The target is UPF0250 protein E2O49_01845.

Target sequence: MSDESLLEFPCEFPIKIMGRETPEFHALARALVEEHAGPLADSAIQSSLSRNGRFVSITATINAQSQQQLDDIYHALTAHEDVLMAL

Starting minibinder sequence: SKRMKKFYKKLKKILEENEEVSEKIAKKLYKLAKKFLRKELKEVIKGMSKEEAKEERKKYKDIIERPKMIEALSGSKKDFMEFVDLFLEQQ

Computed backbone of the complex, before any changes:
């Protein structure tokens, strides 16, 4: 969790989503963010693998419109059992 | 977040000092995670009205009561260490 209380909207906001490295997790992370942010270009999504490739950090950069939108996204992410951490 | 980075360094230290993630070690990690999350929530709700703080606590209730990361990685020190290293790289 980060301190977003001082954000001015709209802004570009990088959401980091961590879980086990599987094709299903990549699709899941994209779907959960898109639920509230709308379709994301492939260029908006980057990923970083753990040392042995068992885990992944997916960074989805959105054009955040409001604190409510961000709160909704993080709630969806943290509610899903396959999302080990959302930053 | 410097607080989060410090928290994960403590996790890493506990895991390095133990050969496996026993039930005792998992409980220790669980307690540490809950304490950390409650501290984070306190910072988030600073300055909020009573009604706003009440809603915010509801949003974090399941996260605080069930730190999914600890539950998902219990029983595998190797997985735990790899995940923690990845997290620290993201900070």
């Amino acid at each position: 969790m980060s301190d977003e209380s001082l954000l001015e909207f709209p802004c570009e906001f990088p959401i980091k989503i961590m879980g086990r490295e599987t094709p299903e997790f990549h699709a899941l992370a994209r779907a959960l963010v898109e639920e509230h942010a709308g379709p994301l270009a492939d260029s908006a999504i980057q990923s970083s693998l753990s040392r042995n490739g068992r885990f992944v950090s997916i960074t989805a950069t959105i054009n955040a419109q409001s604190q409510q939108q961000l709160d909704d996204i993080y709630h969806a992410l943290t509610a899903h059992e396959d999302v080990l951490m959302a930053l | 977040s410097k607080r989060m980075k410090k928290f994960y360094k403590k996790l890493k230290k506990i895991l390095e000092e133990n050969e496996e993630v026993s039930e005792k070690i998992a409980k220790k990690l669980y307690k540490l995670a809950k304490k950390f999350l409650r501290k984070e929530l306190k910072e988030v709700i600073k300055g909020m009205s009573k009604e706003e703080a009440k809603e915010e606590r509801k949003k974090y209730k399941d996260i605080i009561e069930r730190p999914k990361m600890i539950e998902a990685l219990s029983g595998s020190k190797k997985d735990f260490m790899e995940f923690v290293d990845l997290f620290l790289e993201q900070q």

Every structure and outcome described here is a computed prediction about the interface, and none was measured in a laboratory.

The first trial made the swap A72V in the binder's helix 4, and it ranked about level with the starting design. Ala72 had only grazed the target's Arg20 and Leu84, whereas the larger valine rested against Leu84. That firmer hydrophobic contact brought no evident benefit, so the starting design remained the parent, the best design so far on which each new swap was made.

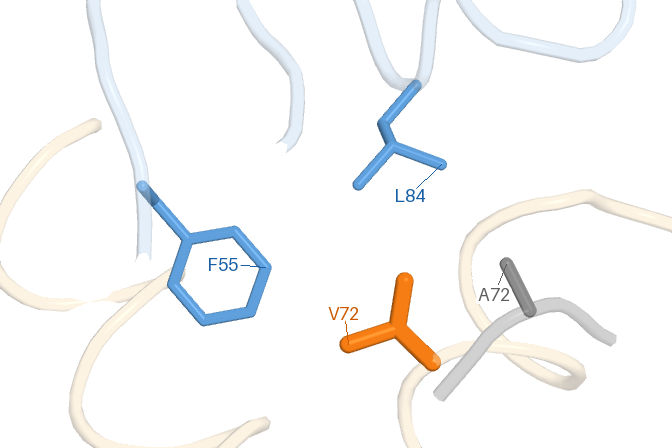
A72V beside the target's Phe55 and Leu84, with the old side chain in gray, the new one in orange and target residues in blue. The close-ups each come from a single predicted structure, whose polar contacts are dashed; the text goes by what most predictions agree on, which may be fewer bonds.

In trial 2, E82Y in helix 5 ranked far lower than the parent. Glu82 had nestled against a target loop, hydrogen bonding to Ser50 and to the backbone of Asn52, Gly53 and Arg54, and forming a salt bridge with Arg54. With tyrosine there, the binder could not be placed reliably on the target. The long, rigid aromatic side chain may have been too much for the space beside the loop.

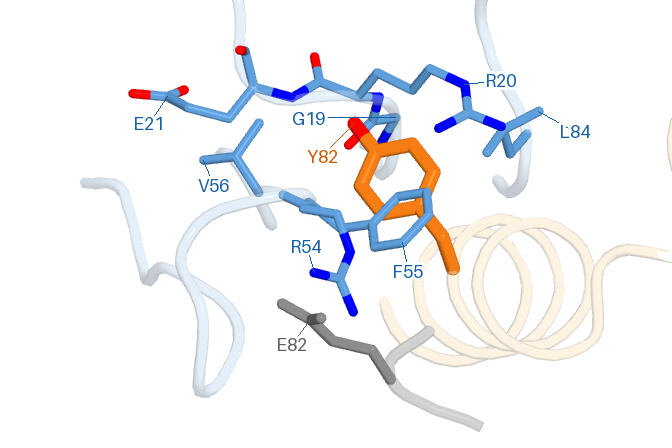
E82Y, with the variant laid onto the parent's pose, near the target's Arg20, Arg54 and Phe55.

Trial 3 tried Q90W, near the end of helix 5, and the predicted loss was large. Gln90 had lain against the target's Ser57 and hydrogen bonded to it, while also making a backbone hydrogen bond with the target's Lys16. The tryptophan variant gave no trustworthy bound arrangement. A slim, polar side chain probably suited this part of the target's sheet better than a bulky indole.

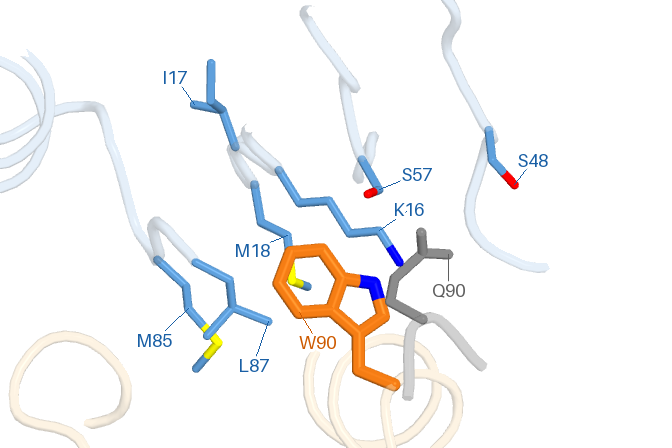
Q90W near the target's Lys16, Met18, Ser57 and Leu87.

Computed binding stayed about the same in trial 4, with K68V in helix 4. Lys68 had hydrogen bonded to the backbone of the target's Thr78, His80 and Val83, at the end of a helix and in the loop after it. Valine could not make those bonds and kept only the contact with the target's Glu81. Well placed as the lysine looked, the ranking did not seem to depend on it. The parent stayed unchanged.

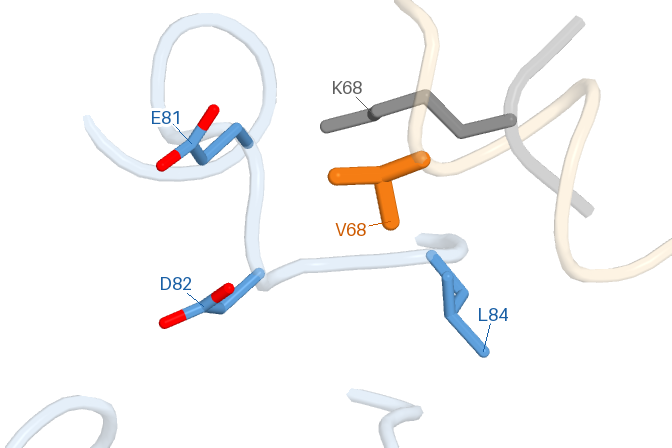
K68V, with the parent laid onto the variant's pose, near the target's Glu81, Asp82 and Leu84.

Trial 5 made F87A in helix 5, which ranked far higher. Phe87 had touched the target's Met18 and Leu87, and alanine reached only Met18. New contacts appeared elsewhere, however: the binder's Val44 met the target's Met1, and its Tyr60 and Ile63 met the target's His75 and Ala79, respectively. One reading is that the ring had propped the binder away from the target, and removing it let helices 2 and 3 settle closer. This variant became the parent.

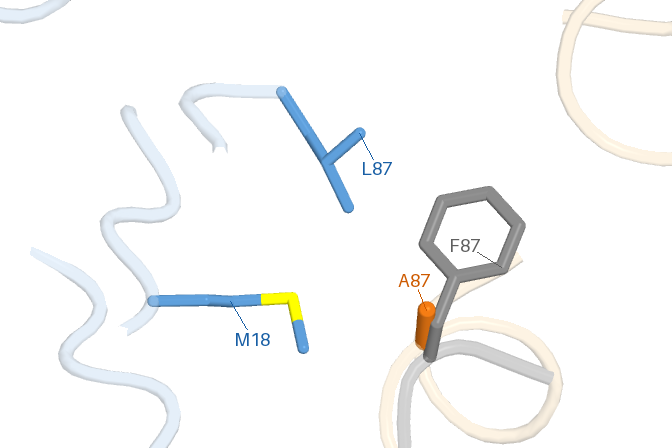
F87A beside the target's Met18 and Leu87.

With D79E, the swap in trial 6, the ranking hardly moved. Asp79 in helix 5 had formed salt bridges with the target's Arg20 and Arg54 and leaned on Phe55. Glutamate preserved all of these and also lay against Arg54, while the binder's Tyr60 lost touch with the target's Met1, and its Lys78 no longer rested on Arg54. Either acid apparently served this positively charged patch, and the swap was not carried forward.

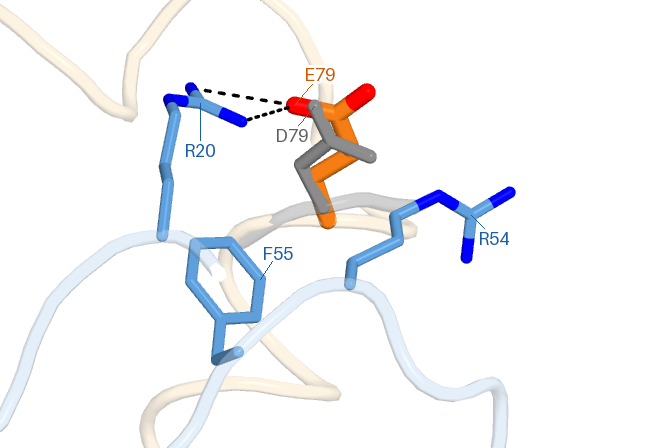
D79E with the target's Arg20, Arg54 and Phe55.

Trial 7 put D85Y into helix 5, and computed binding went down sharply. Asp85 had made a salt bridge with Arg51 in the target's loop. Tyrosine had no charge to offer, and the variant had no dependable position on the target. The lost charge, the added bulk or both could have been responsible, and this swap could not separate them.

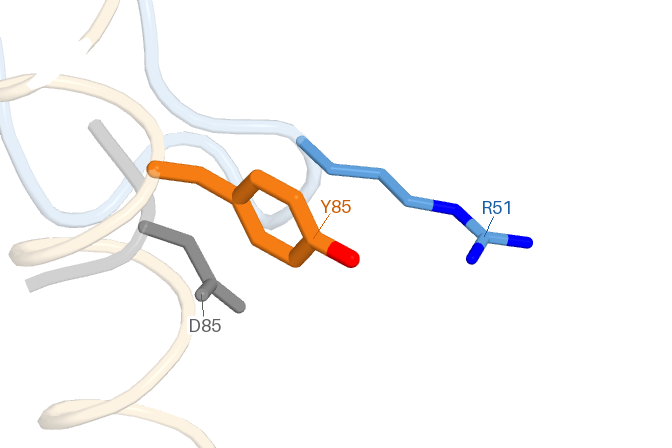
D85Y next to the target's Arg51.

L73V in helix 4 ranked far worse in trial 8. Leu73 had spanned the target's Phe55 and Leu84, hydrophobic residues on its strands, but the shorter valine reached only Phe55. A new contact between the binder's Met4 and the target's Met85 did not compensate. Leucine's extra length seemed necessary to cover this patch, and the parent kept it.

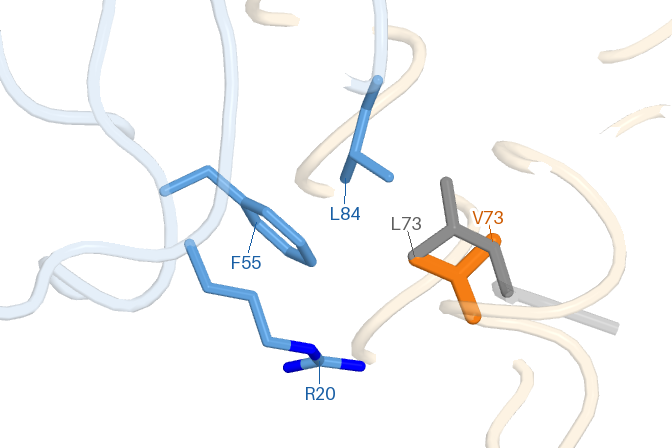
L73V near the target's Arg20, Phe55 and Leu84.

Trial 9 introduced V44K in helix 2 and gave a predicted gain. Val44 had touched the target's Met1, while the longer, positively charged lysine formed a salt bridge with Asp71 on a target helix. The binder's Met4 and Phe83 also gained contact with the target's Met85, though its Ala87 drew away from the target's Met18. The new charge pair was the likeliest source of the gain. V44K joined F87A in the parent.

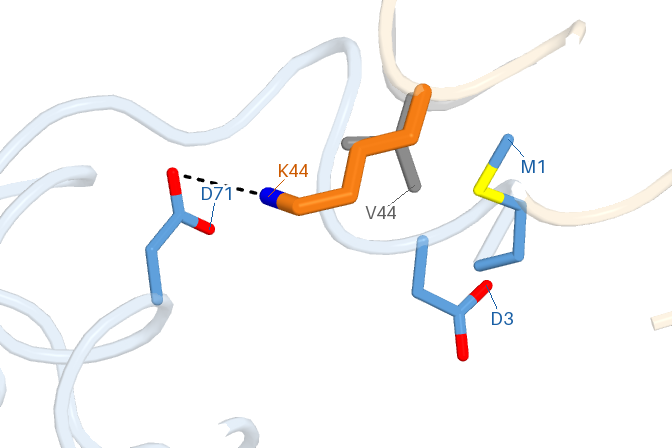
V44K with the target's Met1, Asp3 and Asp71.

In trial 10, Y8L in helix 1 sent computed binding up. Tyrosine and leucine both lay against the target's Met85, so the position kept its partner. The differences came elsewhere, as the binder's Met69, Ala87 and Gln90 picked up contacts with the target's Met85, Met18 and Leu87, respectively. A smaller, purely hydrophobic side chain may have allowed a snugger fit over the sheet. The parent now carried Y8L/V44K/F87A.

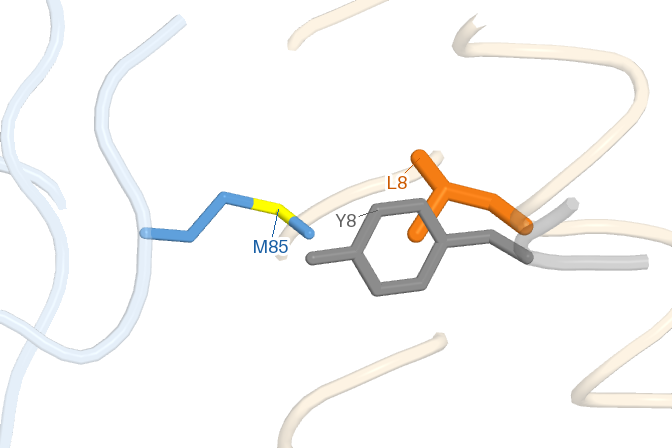
Y8L beside the target's Met85.

Trial 11 tested L86W in helix 5, which ranked far below the parent. Leu86 had sat among the target's Met18, Ser50, Phe55, Val56 and Ser57. Tryptophan kept those neighbors and extended to Ser48 and Leu49. Meanwhile, the binder's Glu82 lost its hydrogen bonds to the backbone of the target's Gly53 and Arg54, and its Asp85 lost the salt bridge with Arg51. The large indole may have pushed the target's loop out of place, at a cost that its wider reach could not repay.

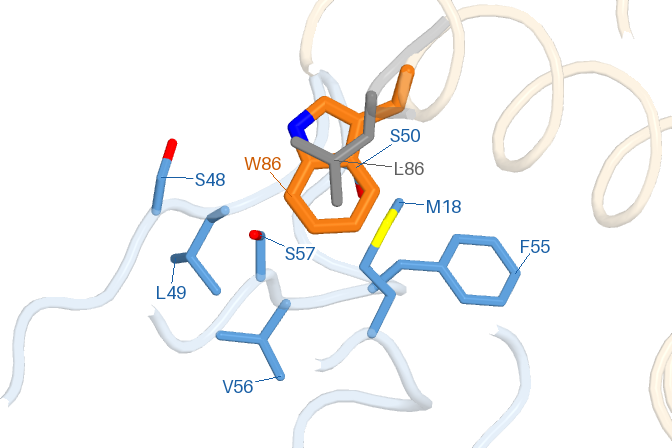
L86W among the target's Met18, Ser48, Leu49, Ser50, Phe55 and Ser57.

The swap in trial 12, M4F in helix 1, was expected to hurt binding. Phenylalanine touched the target's Met85 and Leu87, just as Met4 had, but the binder's neighboring Leu8 lost its contact with Met85. A stiff ring perhaps shared this surface less easily than a flexible methionine did. Met4 was retained.

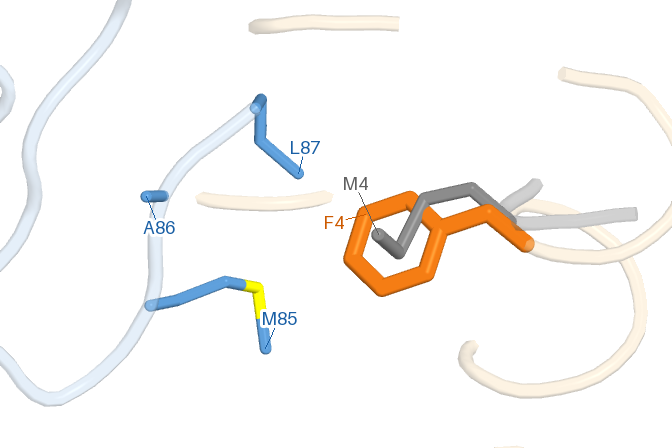
M4F beside the target's Met85, Ala86 and Leu87.

Trial 13 placed R66N in the binder loop between helices 3 and 4, and it ranked about even with the parent. Arg66 had only brushed the target's Glu81, and asparagine made no lasting contact with the target. The positive charge there appeared to contribute little, and the parent was left as it was.

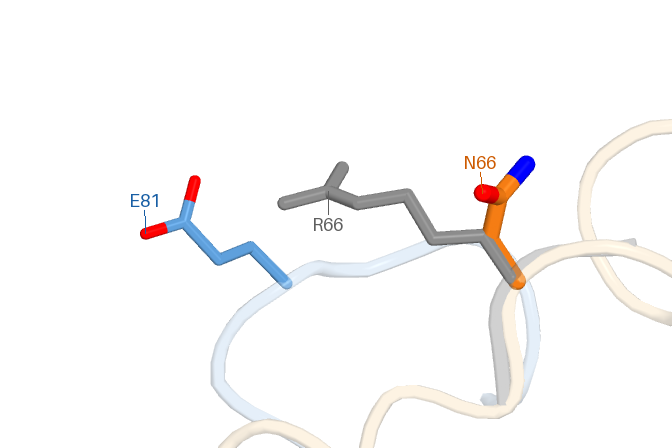
R66N near the target's Glu81.

In trial 14, E82I in helix 5 left computed binding essentially unchanged. Isoleucine gave up the glutamate's hydrogen bonds and salt bridge with the target's loop, resting instead against Arg51 and Asn52. The binder's Asp79 gained a hydrogen bond to Asn52, its Leu86 reached the target's Leu49, and its Lys78 no longer sat close to the like-charged Arg54 of the target. These adjustments may have offset the losses. Set beside E82Y, the result suggested that tyrosine's shape had mattered more than the missing charge. The parent kept Glu82.

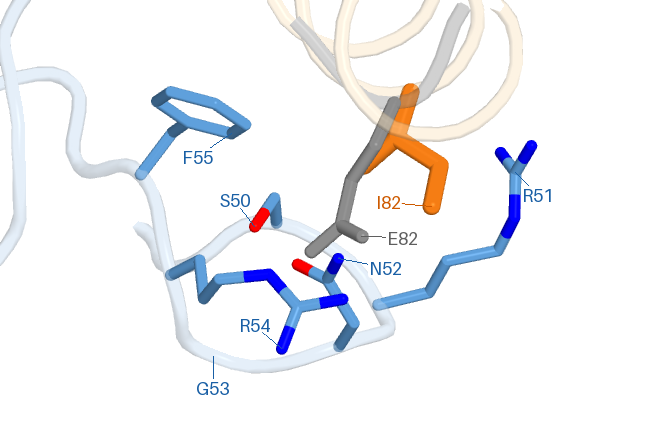
E82I along the target's residues from Ser50 to Phe55.

Trial 15 made L86Q in helix 5, with no clear predicted gain or loss. Glutamine held on to the target's Met18, Ser50 and Val56, let go of Phe55 and Ser57, and added a hydrogen bond to the backbone of Ser48. The binder's Asp85 and Gln90 lost their links to the target's Arg51 and Leu87, respectively. The new hydrogen bond may have balanced the reduced packing, and the Arg51 salt bridge was evidently dispensable in this variant. The swap was not adopted.

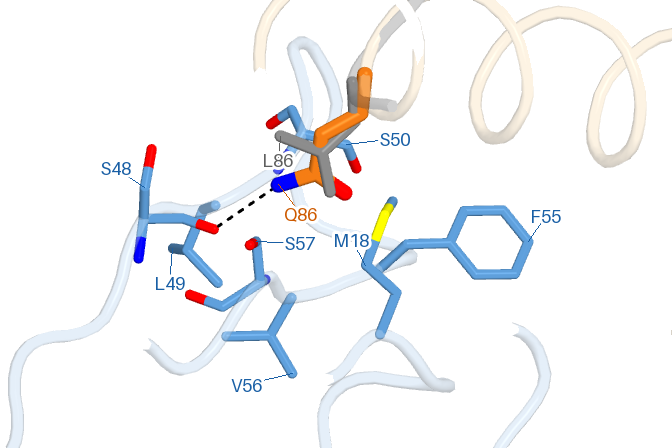
L86Q among the target's Met18, Ser48, Ser50, Phe55 and Val56.

R66D, in the loop before helix 4, brought a large predicted loss in trial 16. Aspartate found no stable partner where arginine had skimmed the target's Glu81, and the binder's Met4 slipped off the target's Met85. These contacts alone did not explain so large a drop. Since neutral asparagine had been tolerated, a plausible cause was repulsion between the new negative charge and the target's acidic surface around Glu81.

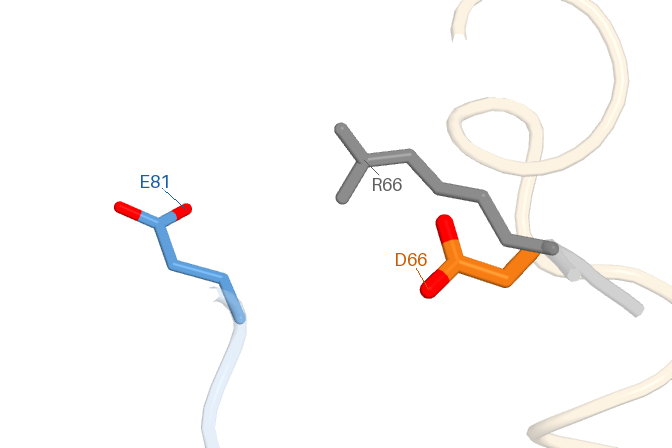
R66D near the target's Glu81.

Trial 17 tried L86F in helix 5, and the variant ranked alongside the parent without replacing it. Phenylalanine kept leucine's contacts and, like tryptophan, added the target's Ser48 and Leu49, but the binder's Glu82 and Asp85 kept their bonds to the loop. The binder's Gln90 traded the target's Leu87 for Met18, and its Ala72 lost a backbone hydrogen bond with the target's Arg20. The site seemed to have room for a single ring, though filling it brought no net advantage.

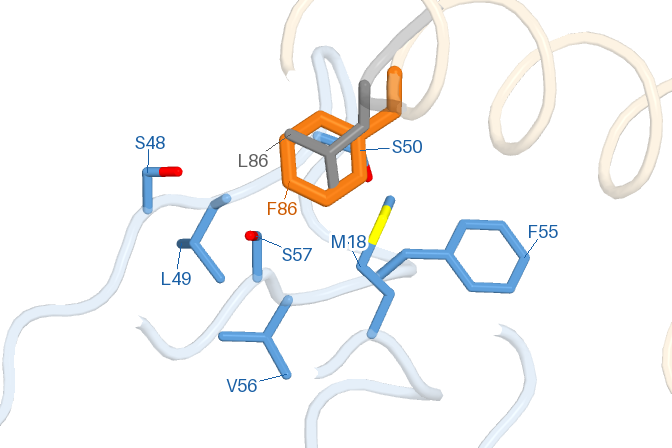
L86F among the target's Met18, Ser48, Leu49, Ser50, Phe55 and Ser57.

In trial 18, L73V was made in helix 4 of the Y8L/V44K/F87A parent, and it ranked lower. As in trial 8, valine kept the target's Phe55 and lost Leu84. This time the binder's Ala72 came against Leu84 and its Phe7 against the target's Met85, which may explain why the loss was milder. Seeing the same direction in two parents strengthened the case for leucine.

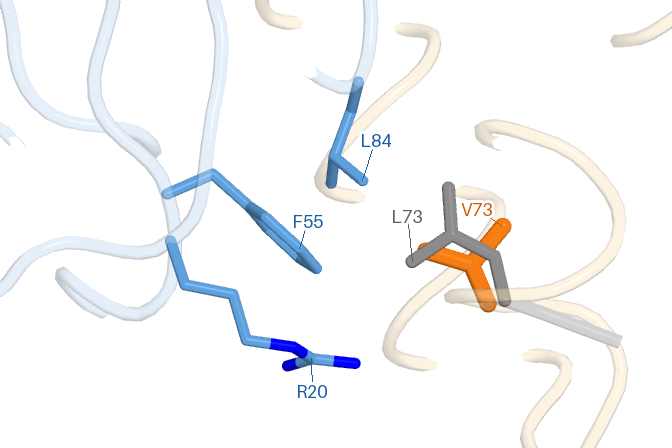
L73V with the target's Arg20, Phe55 and Leu84.

The best design overall was Y8L/V44K/F87A, from trial 10. It ranked far higher than the starting design, and its interface was predicted with confidence.

Final sequence: SKRMKKFLKKLKKILEENEEVSEKIAKKLYKLAKKFLRKELKEKIKGMSKEEAKEERKKYKDIIERPKMIEALSGSKKDFMEFVDLALEQQ

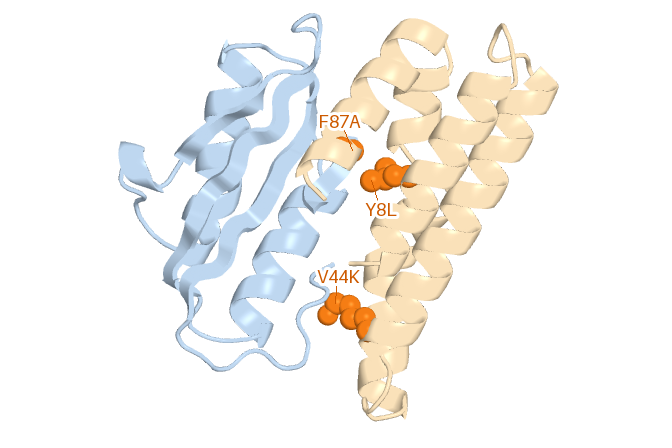
The whole final complex, with the target in pale blue, the binder in pale orange and the side chains changed by Y8L/V44K/F87A as orange spheres.

The predictions favored a binder that covered the target's hydrophobic strand residues, Met18, Phe55, Leu84, Met85 and Leu87, with side chains of well-matched size. On the binder, that meant leucine over valine at position 73, methionine over phenylalanine at 4, leucine over tyrosine at 8 and, most strikingly, alanine over phenylalanine at 87. The binder's Phe83 lay on the same surface but was never varied. Position 86 accepted leucine, phenylalanine or glutamine about equally.

Around that core, the predictions favored a binder lysine at 44 facing the target's Asp71, aspartate over tyrosine at 85 near the target's Arg51, and glutamine over tryptophan at 90 by the target's Ser57. Either acid served at 79, opposite the target's Arg54. The binder's Lys68 and Glu82 were richly hydrogen bonded, yet valine and isoleucine, respectively, ranked about as well, so those bonds were a poor guide to what was essential. The changes to avoid were tyrosine at 82 or 85, tryptophan at 86 or 90, a shortened side chain at 73, and a negative charge at 66 near the target's Glu81.